# Fitting a minibinder to charged multivesicular body protein 3

The surface covered by the binder was largely helical: a strip rich in methionine and leucine, an acidic stretch, and a further nonpolar patch. It belongs to charged multivesicular body protein 3 of Tritrichomonas foetus, and the sequence used may be just one domain.

Target sequence: MMNQVVRLPEVQATMCKLQQEMQKSGIAQEMMDDAMDAIDDTEPEDQELATKLIYNQIVGEINKAGTKQIEPIPIDPTEIQENPELVKLAAS

Starting binder, with 91 residues and two helices: SRARRRAGKRKALLVIEELLTAMSNFLLSALDSMKSYLEREVVELEAAGSDESLAIARIYKNYISQLESMRSIVISRRDKNVAKINRKMAE

Co-folded model of the target and the binder:
Amino acid sequence: MMNQVVRLPEVQATMCKLQQEMQKSGIAQEMMDDAMDAIDDTEPEDQELATKLIYNQIVGEINKAGTKQIEPIPIDPTEIQENPELVKLAAS
Amino acid sequence: SRARRRAGKRKALLVIEELLTAMSNFLLSALDSMKSYLEREVVELEAAGSDESLAIARIYKNYISQLESMRSIVISRRDKNVAKINRKMAE
């Protein structure tokens, strides 16, 4: 009896956390279509860097939900500053 | 060239697909583990049979139903993402 009463708040907290992870997954799905269009607009030599930028945008939205922290991929800013499409993508 | 552009696009799509699939699979594992835990607790609570234990078992059964609904949504999202990405890679 006592163990079950103590566990109920922990169960409730875990259910809340799982619902937050559900929201995070839904946001990441919505961003995928935008990512596909951005990759299509990028020159082939820049597409790996564009992928890293898009990955980091998705990771940023996931991390805003606050329950799990995924490390972004490091990007050298000098690799993007001379390409207007990449500067625009990074600002999104 | 056109061939090089398609190869770079496919690589980019695979990275995004791997991230989204890994997130879905992690979430599915967490949902399954929590459901299994609650199912075991319901068995013990119903065996105990007190009014308090049965009330908690009813709460856990409601959570199990929620976990099943969440699992169905995650699977549907994952399958749609994979199908969408495969279609784009075929273009």

All structures and outcomes here were computed, and no experiment backs these predictions of interface quality. Each design was compared with the parent sequence, the best one so far. Swapped residues are always the binder's, and the partners they touch are the target's.

## The nonpolar faces and their edges

The first design was A12Y/L27M. Ala12 had rested against target Ile39 and Thr51, and Leu27 against Glu21 and Met22. The modelled interface improved, and this became the parent sequence. Tyr12 reached Thr51, Lys52 and Ile73, while Met27 kept Met22. The ring probably covered surface that alanine could not, though the swaps were not tested separately.

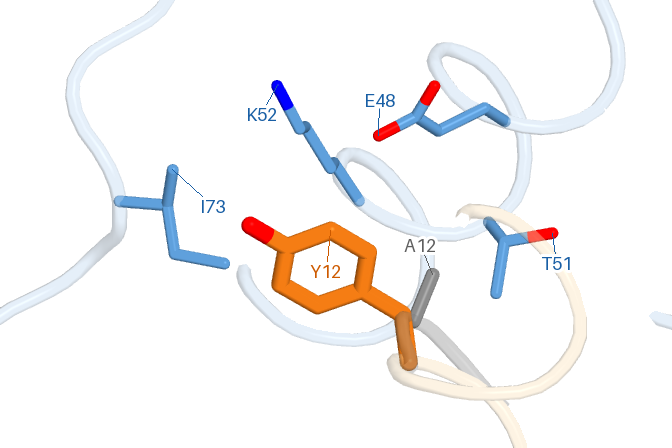
A12Y near target Glu48, Thr51, Lys52 and Ile73, with the old side chain overlaid in gray, the new one orange and the target's residues blue. The close-ups each come from a single predicted structure, whose polar contacts are dashed; the text counts only contacts that most of the models share.

Y63H/M70I changed the second helix, where Tyr63 lay across target Val11, Gln12 and Met15, and Met70 met Gln19 and Met22. The modelled interface deteriorated sharply. His63 retained only Met15, and Ile70 only Met22, suggesting that both were too short to span the strip.

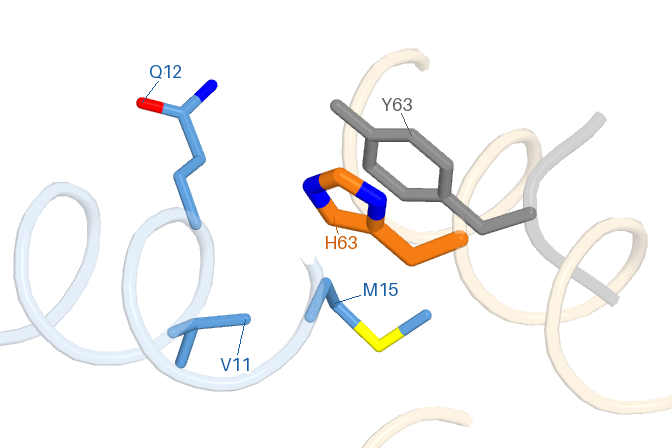
Y63H with target Val11, Gln12 and Met15.

In L45Y/Y60V, the outgoing Leu45 had touched target Gln4, and Tyr60 had touched Val11. This pair made the modelled interface deteriorate. Tyr45 hydrogen-bonded to the Val6 backbone, but Val60 only grazed Leu8. The new bond apparently could not repay the lost packing.

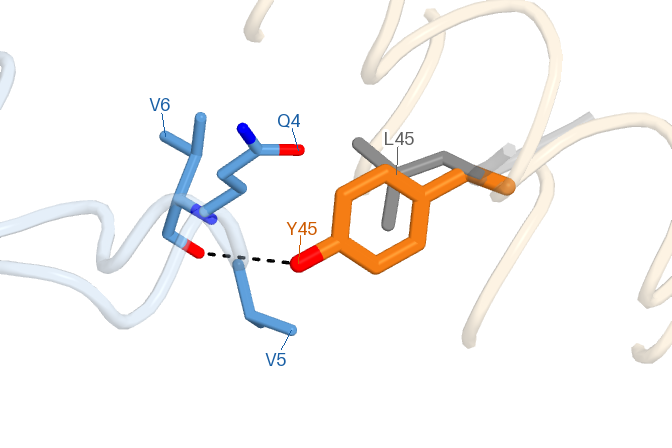
L45Y with target Gln4, Val5 and Val6.

Next came I73T/N81E. Binder Ile73 had contacted target Met22, and Asn81 had hydrogen-bonded to Gln29. The modelled interface was essentially unchanged, so the parent sequence stayed. Both interactions survived, which may explain the tolerance, although Glu81 sat near the like-charged Asp33.

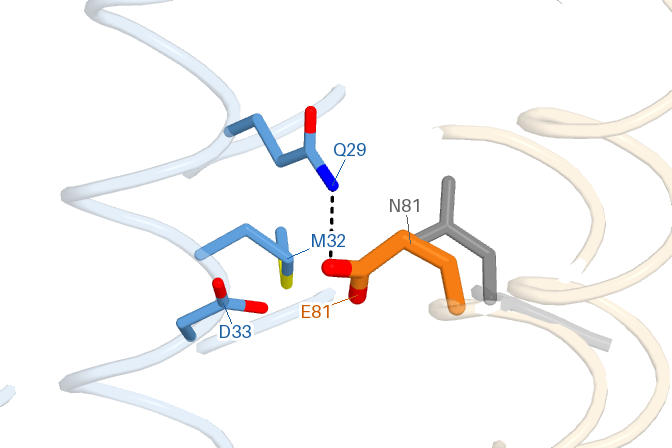
N81E with target Gln29, Met32 and Asp33.

M34F/K84R replaced a methionine nestled among target Val11, Thr14, Met15 and Leu18, and a lysine salt-bridged to Asp37. The modelled interface held steady, and neither swap was kept. Phe34 had the same neighbors, and Arg84 preserved the bridge while adding contacts with Met36 and the Asp33 backbone. Each presumably did its predecessor's job.

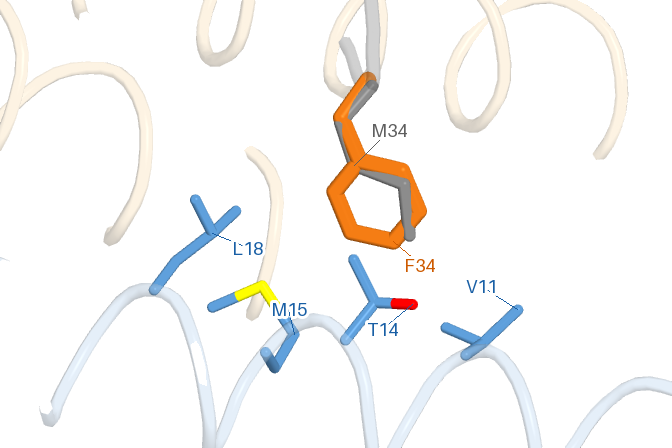
M34F with target Val11, Thr14, Met15 and Leu18.

## In and around the acidic stretch

I16Y/K84I altered Ile16, which sat against target Ile54, Tyr55 and Ile58, along with Lys84, the partner of Asp37. A deterioration of the modelled interface followed. Tyr16 lay instead by Met32 and Met36, hydrogen-bonding to Asp33, and Ile84 found no lasting partner. The ring may have fitted the original patch poorly, but the missing salt bridge could also have mattered.

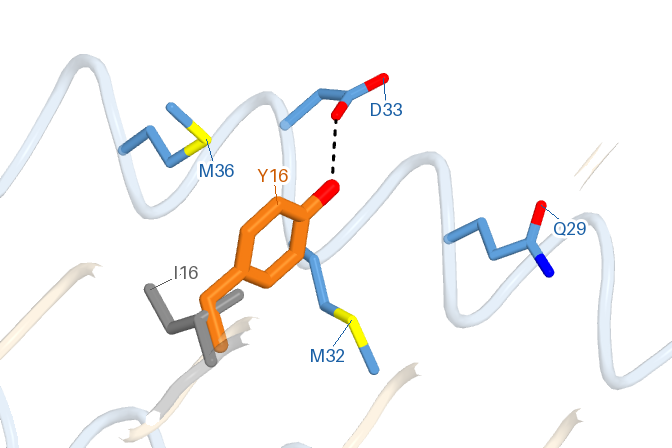
I16Y, old binder overlaid on the new pose, with target Gln29, Met32, Asp33 and Met36.

Before L13E/K88Q, Leu13 touched target Thr51, while Lys88 packed against Met36, bonded to its backbone and paired with Asp40. With these swaps the modelled interface deteriorated. Glu13 contacted Met36, and Gln88 lost its hold. Both swaps made the binder more negative, a likely liability beside an acidic surface.

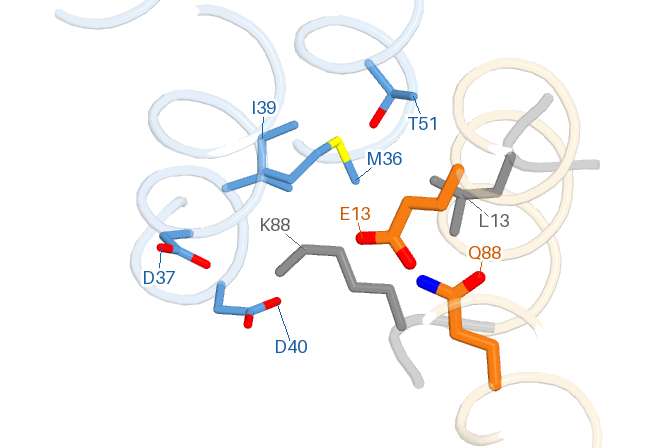
L13E/K88Q with target Met36, Asp37, Ile39, Asp40 and Thr51.

M23L/K88G exchanged the same lysine together with Met23, a neighbor of target Ile62. Here the modelled interface deteriorated too. Leu23 still met Ile62, whereas Gly88 made no stable contact. Losing the lysine was the likelier cause, especially as glycine also tends to destabilize helices.

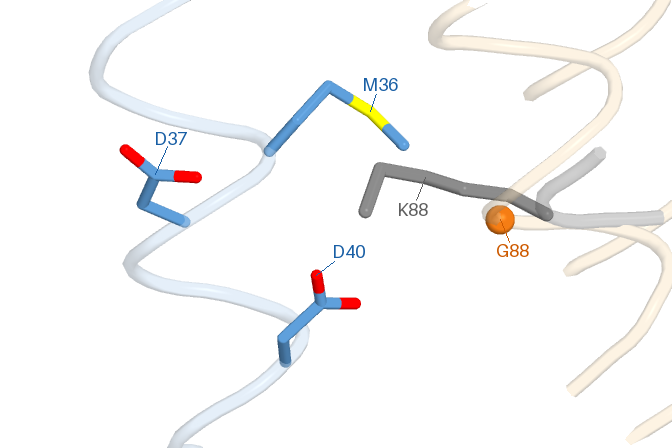
K88G with target Met36, Asp37 and Asp40.

K9E/R77Q removed Lys9, hydrogen-bonded to target Gln47, and Arg77, which bonded to Ser25 and leaned on Gln29. The result was a deterioration in the modelled interface. Glu9 scarcely reached Gln47, and Gln77 kept only Gln29. A negative charge facing the acidic stretch was a plausible culprit.

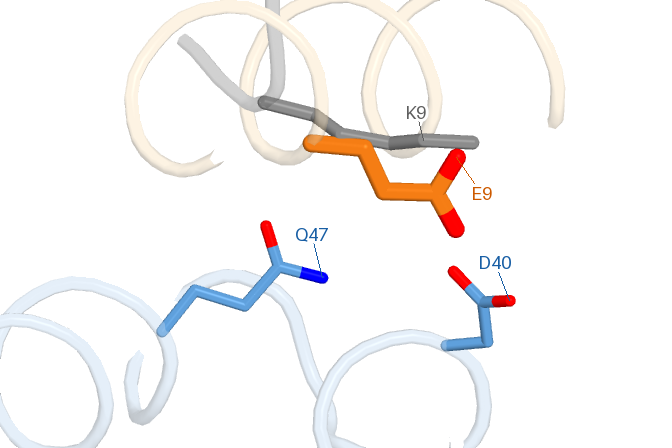
K9E, old binder overlaid on the new pose, with target Asp40 and Gln47.

In R5S/F26I, Arg5 had lain against target Glu45, while Phe26 had no consistent partner. The modelled interface improved, and both swaps entered the parent sequence. Ser5 hydrogen-bonded to the backbone of Pro44, Glu45 and Glu48, and Ile26 remained unengaged. A small hydroxyl group probably suited this exposed backbone, although Ile26 may have contributed indirectly.

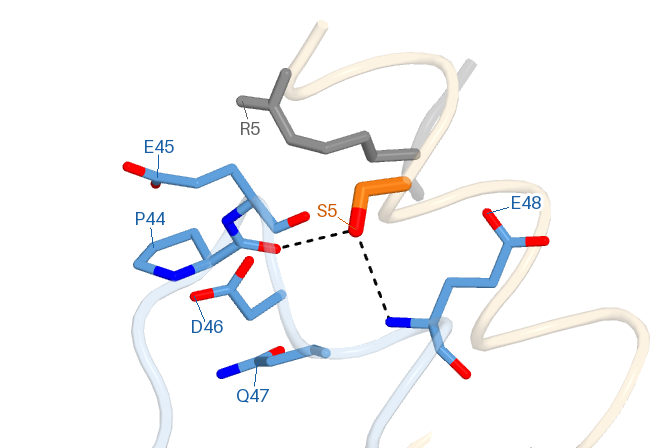
R5S with target Pro44, Glu45, Asp46, Gln47 and Glu48.

## The patch around target Thr51

I16S/K84I revisited Ile16, still against target Ile54, Tyr55 and Ile58, and Lys84, now bridging Asp33 and Asp37. The deterioration of the modelled interface was large. Ser16 touched only Met32, Ile84 nothing steadily, and binder Ser5 lost some backbone bonds. Position 16 seemed to want a medium-sized nonpolar group, but both its variants came with K84I, so the blame could not be divided.

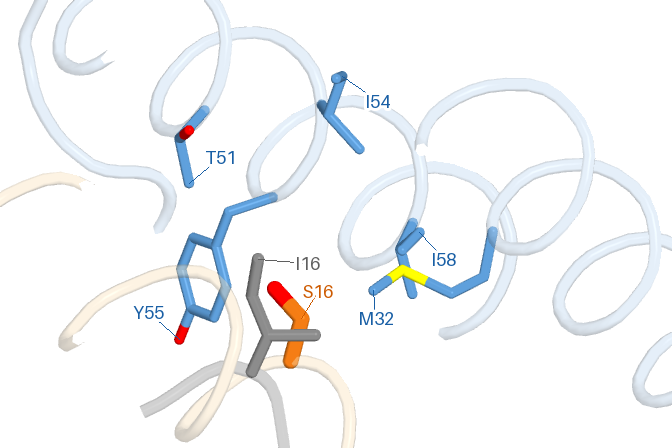
I16S with target Met32, Thr51, Ile54, Tyr55 and Ile58.

Y12H/K80L replaced Tyr12, spread over target Glu48, Thr51, Lys52 and Ile73, and Lys80, salt-bridged to Asp33. The modelled interface deteriorated. His12 gained a hydrogen bond to Glu48 but fell short of Ile73, and Leu80 had no regular contact. Reduced reach and the lost charge pair may both have counted.

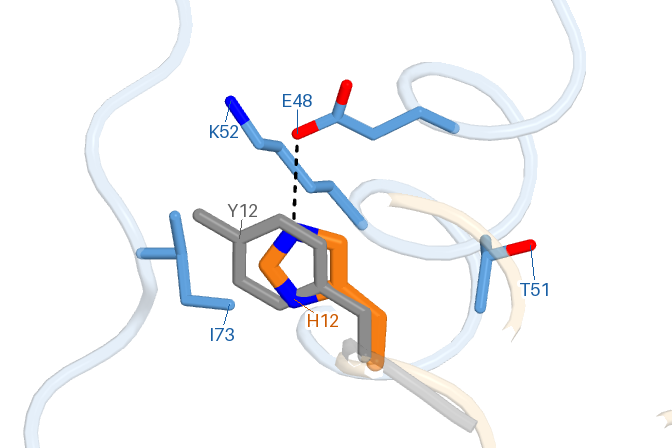
Y12H with target Glu48, Thr51, Lys52 and Ile73.

For L13V/L67Q, the original contacts were Leu13 with target Met36 and Thr51, and Leu67 with Met15. These swaps caused the modelled interface to deteriorate severely. Val13 touched Met32 and Met36 but left Thr51, and Gln67 hardly met Met15. Shortening one leucine and making the other polar probably loosened packing on both helices.

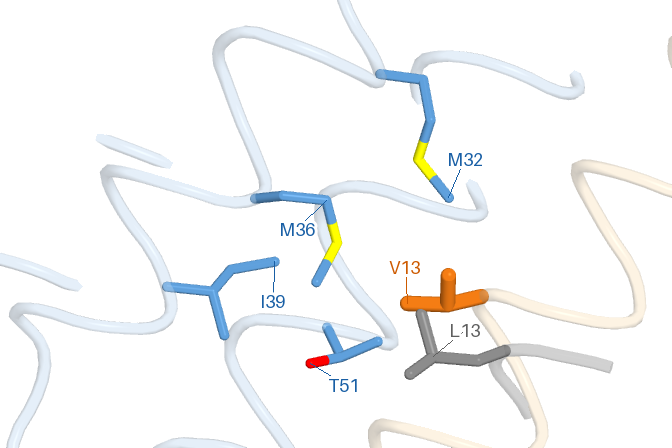
L13V with target Met32, Met36, Ile39 and Thr51.

## From the target's N-terminus to Asp33

Q66R/R77E changed Gln66, hydrogen-bonded to target Gln19, and Arg77, bonded to Ser25 and the Met22 backbone. The modelled interface improved, giving a new parent sequence. Arg66 lay against Met15, and Glu77 hydrogen-bonded to Gln29. Elsewhere, binder Leu20 gained target Ile27 and binder Met23 gained Lys68, so a local repacking may have helped, though other contacts disappeared.

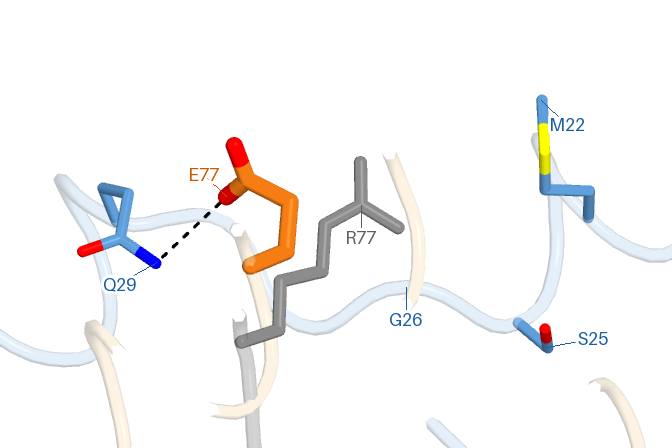
R77E with target Met22, Ser25, Gly26 and Gln29.

In I56Q/E91L, Ile56 had touched target Val5, and the terminal Glu91 had sat near the like-charged Asp40. The modelled interface deteriorated markedly. Gln56 merely brushed Val5 and Leu8, and Leu91 stayed free. Any relief from repulsion was apparently outweighed by the loss of nonpolar contact.

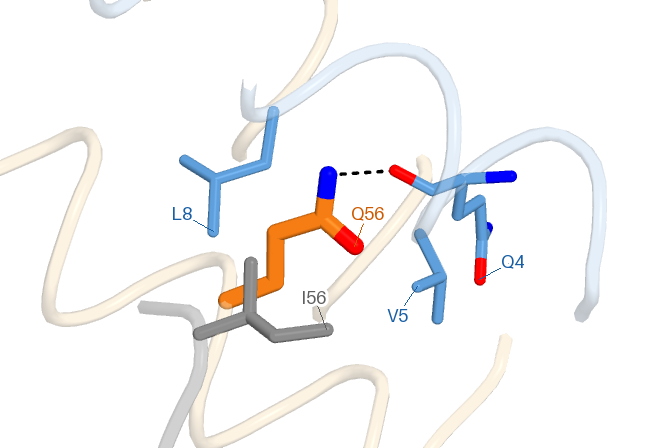
I56Q with target Gln4, Val5 and Leu8.

I26K/N81Q involved Ile26, which skimmed target Lys68, and Asn81, which touched Met32 and hydrogen-bonded to Gln29 and the Ile27 backbone. A steep deterioration of the modelled interface resulted. Lys26 brought positive charge close to Lys68, while Gln81 packed against Gln29 and bonded to Asp33 instead. Since the equally long Glu81 had been tolerated in an earlier parent sequence, repulsion was a reasonable suspect.

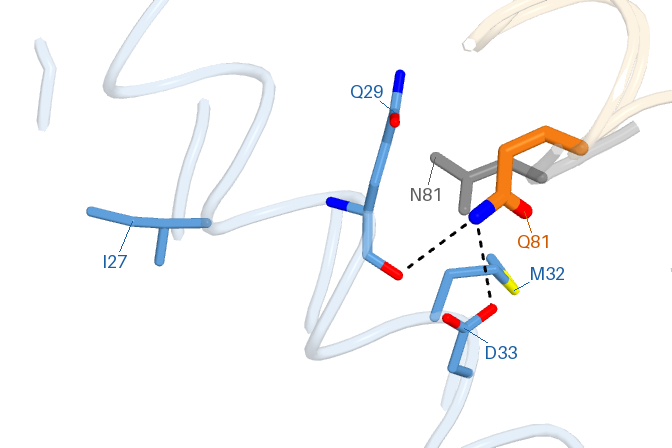
N81Q with target Ile27, Gln29, Met32 and Asp33.

M27L/S33D restored leucine where Met27 had spanned target Leu18, Glu21 and Met22, and replaced Ser33, which had no fixed partner. The modelled interface deteriorated greatly. Leu27 missed Leu18, and binder Asp33 made no steady contact. Methionine's reach may have mattered, but the contacts hardly explain so large a change.

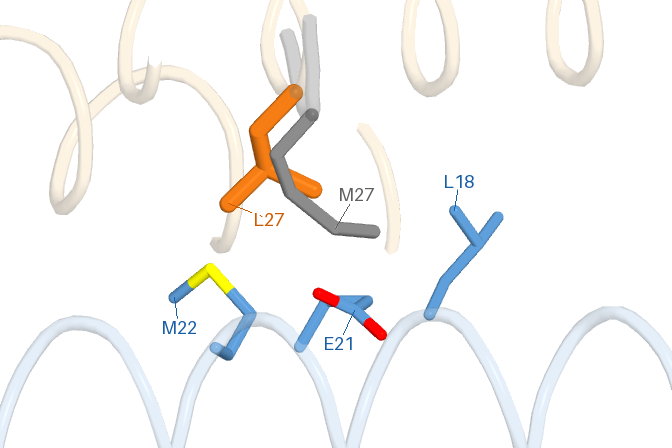
M27L with target Leu18, Glu21 and Met22.

Y60H/K84R swapped Tyr60, lying on target Leu8 and Val11, and Lys84, bonded to Gln29 and Asp33. This made the modelled interface deteriorate substantially. His60 barely reached either partner, while Arg84 kept the Asp33 bridge and traded Gln29 for Met32 and Met36. Arginine had been tolerated earlier and Val60 had also accompanied a decline, pointing toward the loss of tyrosine.

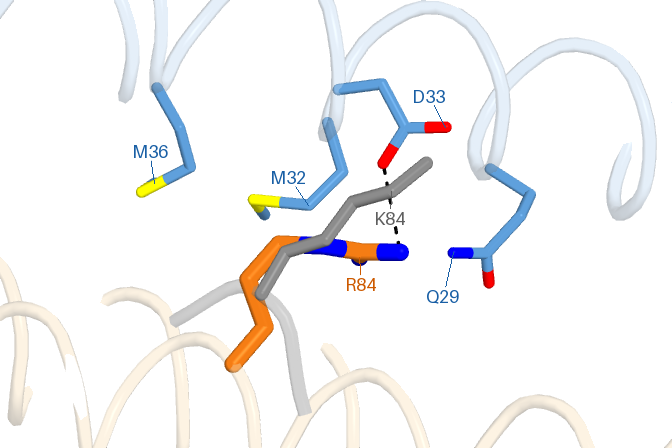
K84R with target Gln29, Met32, Asp33 and Met36.

## The whole interface

The best design overall came from Q66R/R77E and also carried A12Y/L27M and R5S/F26I. Its modelled interface was confidently predicted and had improved greatly over the start.

Final binder: SRARSRAGKRKYLLVIEELLTAMSNIMLSALDSMKSYLEREVVELEAAGSDESLAIARIYKNYISRLESMRSIVISERDKNVAKINRKMAE

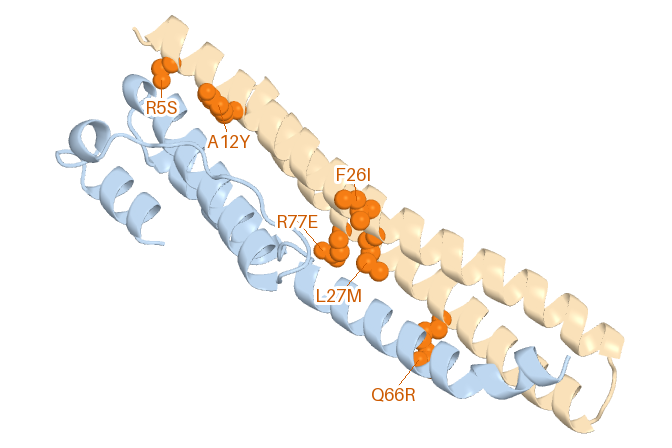
The final complex, with the target pale blue, the binder pale orange and side chains that differ from the start as orange spheres.

Because swaps came in pairs, preferences at single positions remained inferences. The predictions favored broad nonpolar coverage of the target's first helix by binder Ile56, Tyr60, Tyr63, Leu67, Met70 and Met27, with methionine or phenylalanine at 34. On the surface around target Thr51, they favored a large aromatic ring at binder position 12 and medium-sized aliphatic side chains at 13 and 16.

Along the acidic stretch, the predictions favored keeping positive charge at binder positions 9, 80, 84 and 88, with a small hydrogen-bonding serine at 5. They also favored Arg66 together with Glu77, the latter facing target Gln29. They argued against shrinking the packing residues or making them polar, giving up salt bridges, and placing like charges opposite the target's acidic stretch or Lys68.